# A nanobody interface with a DUF6968 protein

The target is a DUF6968 domain-containing protein from Sphingomonadales.

Target sequence: MKTPSDVGDIVASRIFDREDGKVSLSFHKPGPYPDPELDADPDDPPWRCFYTIAFPDGETKRSYSVGIDSIQALLLAFAGAMQALQYVGDGTPTRRPPLQWLGEDDLGLSIRHFE

Starting nanobody, numbered sequentially along the chain: QVQLQESGGGLVQAGGSLRLSCAASGGKRRIYAMAWFRQAPGKAREFAAGILWGGDYTDYEDSVKGRFTISRDNAKNTMYLQMNSLKPEDTAVYYCAATTRFLVLGLSKEKKYDYWGKGTQVTVSS

Predicted starting complex, target first:
């Protein structure tokens, strides 16, 4: 089944709690994202990872991040998704209602750098 | 290669607003992130706000959170900084910066940006 703009299959997801209902987040399989006019090496393109969010009020969001490989695209997608869960991405910062995961304010999307 | 041109600076009274623009042109390479840095007289240049070119991630220096909003228009290859509730301590030369190298978190690190504009002066009078 092809999604709009071929975002790829869902490979991971999480449900968050908000006062007005559930917020769902899905990450999609990273894929090559070539642009022969812009790529430094056309045979080694960057990678793109889409993520989608559904909010209880019916709003949906589809976005992506770009990395040097599929892992970096995923890592940056976690960072982008965490931001998108908390803020509306227009020209003025508007905080979204707060979320929790497992009863905690930490949404569990941060990867520790210090091991 | 990549050329960055800032505009929108000027003189404004405290409490006022300005909108800075940074147009990117001339490059054959993808821009992966852009940022605004600022340098007040006699001080080191410091990060103000940064944005990934794909996706939703932005970052702000603590003193500007809630007052400044970074955004982009990828079709126009232009980044913006909406500055509201301006204070005299916001007075600085504001520099647009961009990188064509991948960043692994850390939009605030000056050394990761390869391309810089000439800067635009923002002066906030009391």

All structures and outcomes here are a model's predictions, plausible but unconfirmed by experiment.

## The target's strands and nearby loop

What happens when D56W and L105Y are made together? In the binder's CDR2, Asp56 hydrogen-bonds to target Tyr51 and Ser63 and forms a salt bridge with Lys61, while CDR3's Leu105 rests against target His113. Predicted affinity decreases sharply, and the model finds no reliable placement for the binder. Losing the aspartate's polar network is a plausible cause, but this step cannot separate the two changes.

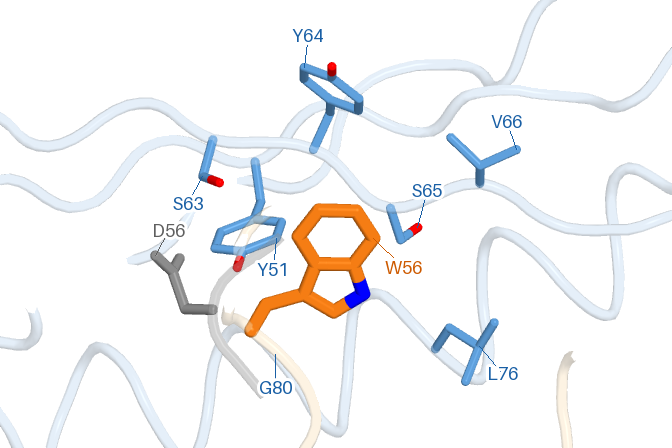
D56W near target Tyr51, Ser63 and Tyr64, with the old side chain gray, the new one orange and target residues blue. Throughout, dashed lines are the polar contacts of just the one model drawn; some don't hold up in repeat predictions, and the text doesn't count them.

How does G55Y fare next door? Binder Gly55 makes a backbone-to-backbone hydrogen bond with target Tyr64. The variant ranks worse, and its position on the target is uncertain. Such a close approach to a strand may leave little room for a ring.

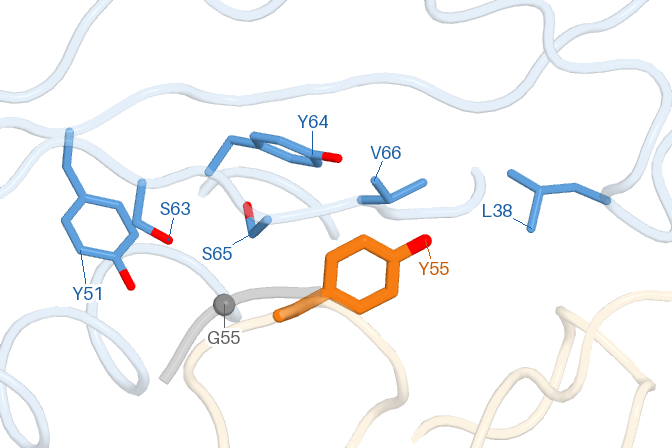
G55Y beside target Ser63, Tyr64 and Ser65.

What does R30W do in CDR1? Arg30 hydrogen-bonds to the backbone of target Tyr33, lies against Tyr33, Leu38 and Pro46, and pairs with Asp39. The modelled interaction gets weaker, with no dependable pose. Tryptophan probably cannot replace arginine's flexible reach and positive charge along this acidic loop.

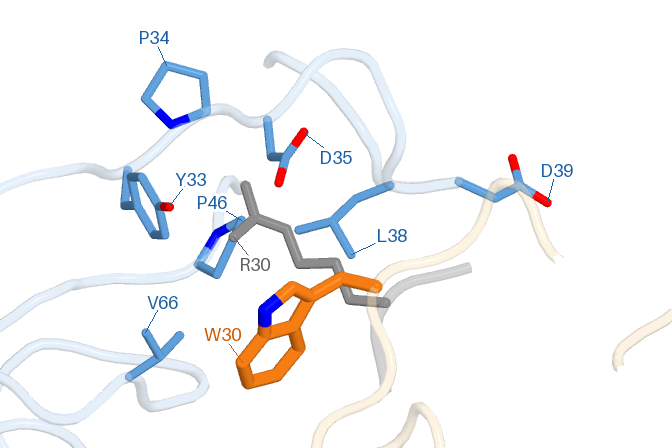
R30W with target Tyr33, Leu38, Asp39 and Pro46.

And D56Y on its own? The binder again gives up the aspartate linking target Tyr51, Lys61 and Ser63. This design is expected to be a weaker binder, and the model cannot place it confidently. Tyrosine can hydrogen-bond, but the site seems to need something compact and negatively charged.

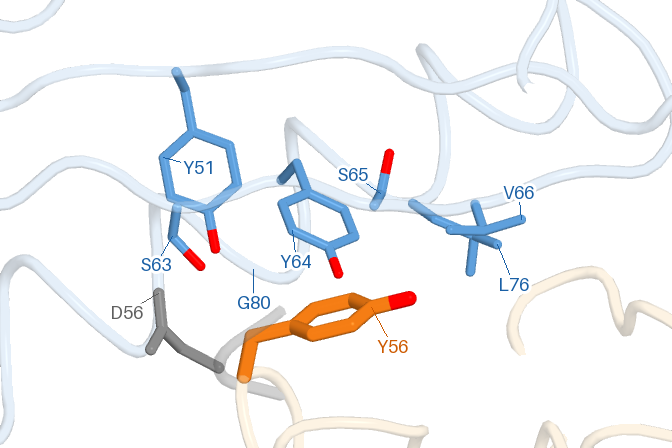
D56Y with target Tyr51, Ser63 and Ser65.

## CDR2 between helix and strand

What comes of Y57N? Binder Tyr57 lies on the target's helix at Ala79 and Gln83. Predicted affinity increases, and Asn57 joins the parent sequence. It hydrogen-bonds to target Ser65 and the backbone of Leu76, and also packs against Leu76. A short amide appears to suit this spot by linking strand and helix. Elsewhere, binder Arg29 gains a bond to the backbone of target Leu38, and binder Leu105 leaves target His113.

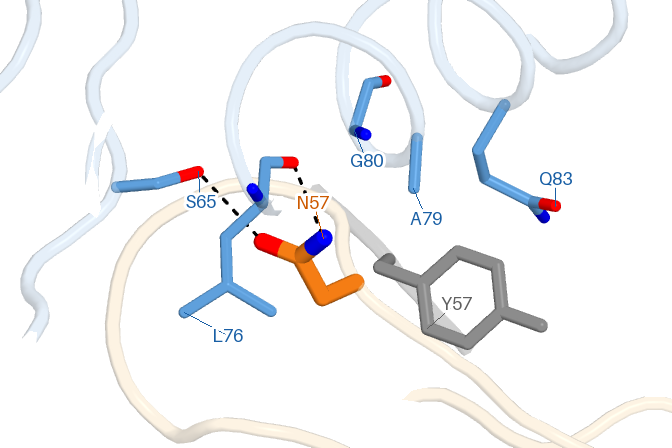
Y57N among target Ser65, Leu76, Ala79 and Gln83.

Does W53L matter? Binder Trp53 has no consistent contact with the target. The modelled interaction gets much stronger, so this change is carried forward too. Leu53 settles against target Tyr64 and Val66, and the pose shifts, bringing binder Arg29 onto target Glu37 and binder Arg30 onto target Tyr33 in exchange for other loop contacts. The smaller hydrophobic side chain probably fits a surface the bulky indole could not use.

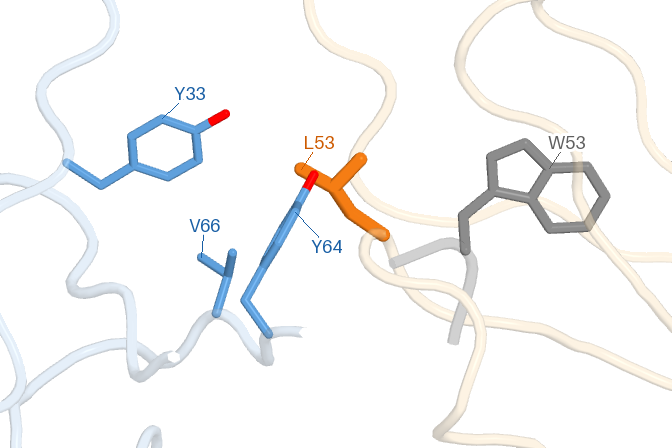
W53L facing target Tyr64 and Val66.

What about G54R? Binder Gly54 only grazes target Tyr64. The result ranks far worse. Arg54 forms a salt bridge with target Asp35, bonds to the Tyr33 backbone and touches Leu38 and Val66, but the pose moves and binder Arg30 loses target Tyr33. A long side chain here may crowd CDR1 out of place, outweighing its own contacts.

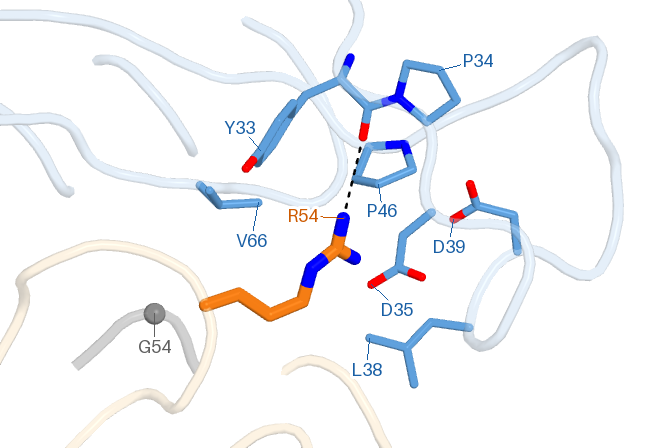
G54R near target Tyr33, Asp35, Leu38 and Val66, with the old binder laid onto the new pose.

Can the target tell L53I from the parent sequence? Binder Leu53 sits against target Tyr64 and Val66. Predicted affinity is essentially unchanged, and leucine stays. Isoleucine touches the same residues, suggesting that size and hydrophobicity matter more than branching.

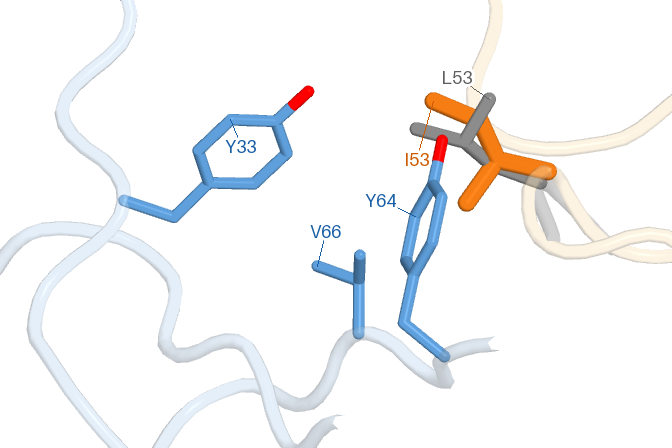
L53I against target Tyr64 and Val66.

## CDR3 and the Ile68 patch

How do F102L and V104Q work as a pair? Binder Phe102 covers target Val66, Gly67 and Ile68, while binder Val104 brushes Ile68 and Gln72. The variant is expected to be a stronger binder, and both changes enter the parent sequence. Leu102 contacts target Pro46, Gly67 and Ile68, and Gln104 remains peripheral. Leucine may fit this nonpolar patch better, or glutamine may suit an exposed position, but neither change is isolated.

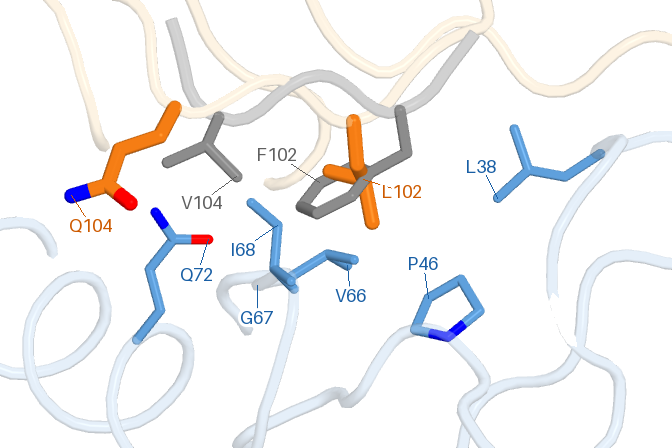
F102L and V104Q near target Pro46, Gly67, Ile68 and Gln72.

## The CDR1 and CDR2 contacts

What follows from combining Y32W and N57Y? Binder Tyr32 hydrogen-bonds to target Asp35 and touches Val66, and binder Asn57 links target Ser65 and Leu76. Predicted affinity decreases steeply. In a shifted pose, Trp32 meets target Pro46 and Val66, Tyr57 returns to Ala79 and Gln83, and binder Leu52 loses target Leu76. Both changes trade hydrogen bonds for ring packing, which likely explains the drop.

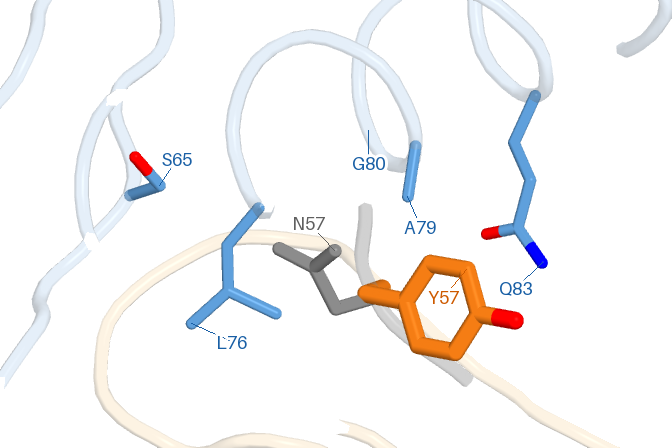
N57Y with target Ser65, Leu76, Ala79 and Gln83.

What does Y32W do alone? It removes the binder tyrosine that contacts target Asp35 and Val66. The design ranks worse, though less severely than the pair, implying that N57Y adds its own cost. Trp32 touches target Tyr33, Pro46 and Val66, but the extra surface apparently cannot repay the lost side-chain bond to Asp35.

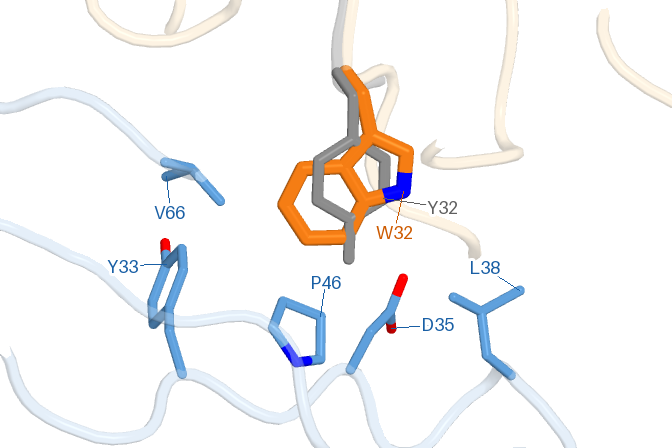
Y32W among target Tyr33, Asp35, Pro46 and Val66.

How much difference does L52V make? Binder Leu52 leans on Leu76 in the target's helix. The modelled interaction gets far weaker. Val52 holds no lasting target contact, and binder Tyr32 loses its bond to target Asp35. Valine, one carbon shorter, probably cannot reach the helix.

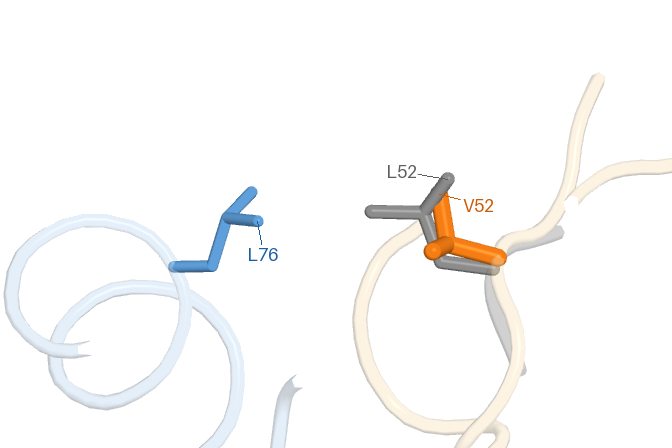
L52V opposite target Leu76.

Where does R30S lead? Binder Arg30 now bonds to the backbones of target Tyr33 and Pro34 and lies along Tyr33 and Asp35. Predicted affinity decreases. Ser30 touches only target Leu38, and binder Tyr32 switches its bond from target Asp35 to the Val66 backbone. Serine seems too short to hold the loop as arginine does.

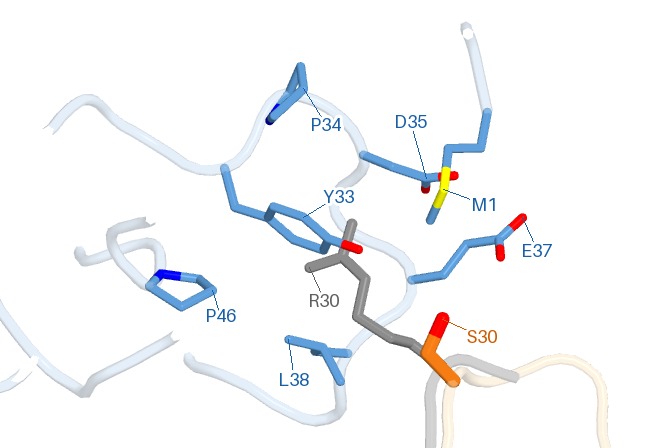
R30S beside target Tyr33, Pro34, Asp35 and Leu38.

Is N57D an even swap? Binder Asn57 hydrogen-bonds to target Ser65 and the Leu76 backbone. The variant is expected to be a much weaker binder, and no trustworthy pose emerges. Aspartate has nearly the same shape, but it cannot donate a hydrogen bond to a backbone carbonyl, and its charge may be costly to bury.

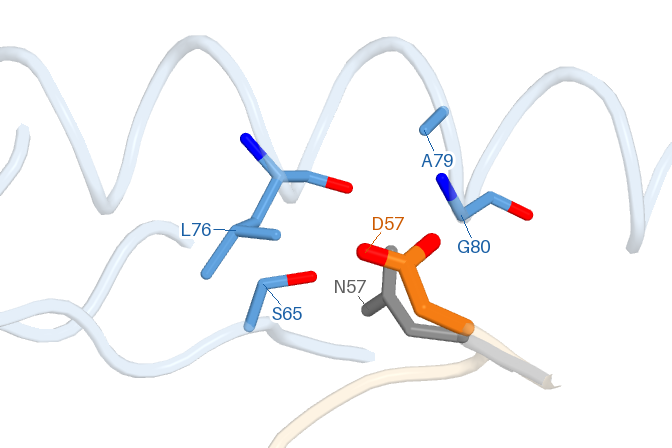
N57D near target Ser65 and Leu76, with the variant laid onto the earlier design's pose.

## The surface around Leu38 and Pro46

What does L102I bring? Binder Leu102 rests on target Pro46, Gly67 and Ile68. The design ranks about the same, so leucine is kept. Ile102 retains those contacts and adds target Val66, suggesting that either aliphatic shape serves this patch.

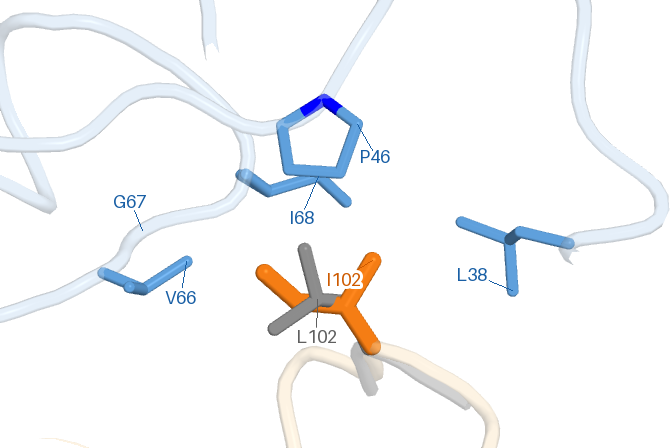
L102I with target Pro46, Val66, Gly67 and Ile68.

What if R30S comes with G54Q? Binder Arg30 holds the target loop from Tyr33 to Asp35, and binder Gly54 bonds through its backbone to target Ser63. Predicted affinity decreases greatly, more than with R30S alone. The pose shifts, with Ser30 bonding to target Glu37 and Gln54 touching Leu38 and Val66. Binder Tyr32, Leu53 and Asp56 lose contacts with target Asp35, Tyr64 and Tyr51, respectively. Like arginine at 54, glutamine seems to gain contacts by disturbing its neighbors.

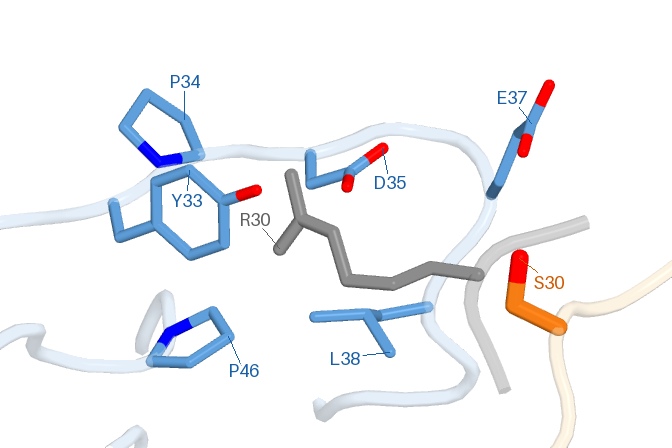
R30S near target Tyr33, Pro34, Asp35 and Glu37.

How does T100W play out? Thr100, in the binder's CDR3, hardly reaches target Leu38. The modelled interaction holds steady, and the change is not adopted. Trp100 does pack against Leu38, but the contacts do not explain why that brings no gain.

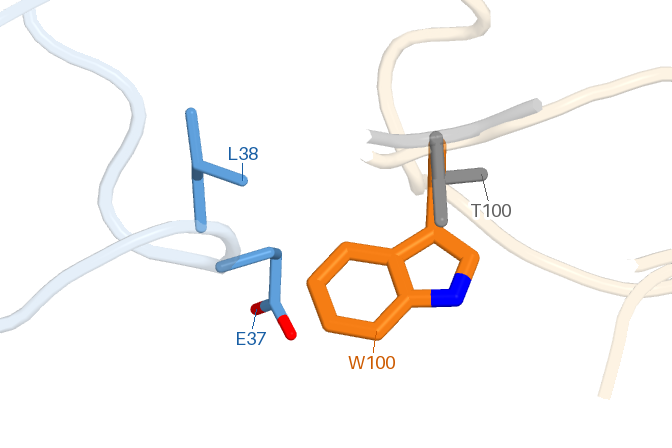
T100W beside target Glu37 and Leu38.

## What this target wants

The best design carries W53L, Y57N, F102L and V104Q. It ranks far better than the starting nanobody, and its predicted interface is confident.

Final sequence: QVQLQESGGGLVQAGGSLRLSCAASGGKRRIYAMAWFRQAPGKAREFAAGILLGGDNTDYEDSVKGRFTISRDNAKNTMYLQMNSLKPEDTAVYYCAATTRLLQLGLSKEKKYDYWGKGTQVTVSS

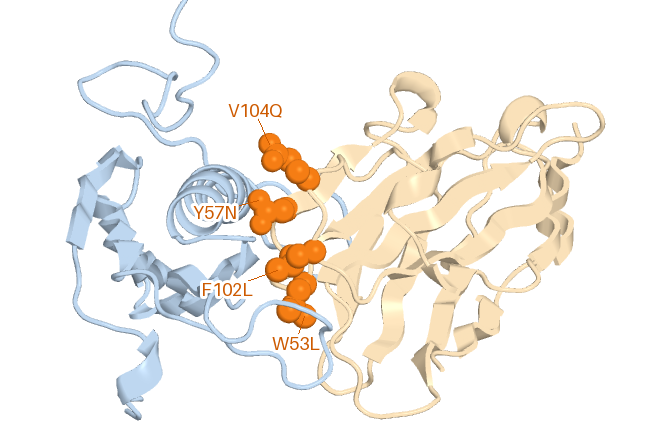
The whole final complex, with the target pale blue, the binder pale orange and side chains that differ from the start as orange spheres.

The predictions favor a closely fitted CDR2. Binder position 52 needs leucine's reach to target Leu76, and 53 suits leucine or isoleucine against target Tyr64. Glycine is preferred at 54 and 55. Binder Asp56 supplies a compact acid for target Tyr51, Lys61 and Ser63, while binder Asn57 offers a neutral amide to target Ser65 and Leu76.

In CDR1, they favor Arg30 and Tyr32, which hydrogen-bond to the target loop from Tyr33 to Asp35. In CDR3, leucine or isoleucine at 102 covers target Pro46, Gly67 and Ile68. Binder Arg29 and framework Thr69 also touch the target, but their preferences are untested.

The changes to avoid, by these predictions, are aromatic replacements at binder positions 30, 55, 56 and 57, tryptophan at 32 or 53, long side chains at 54, shortening at 30 or 52, and a negative charge at 57.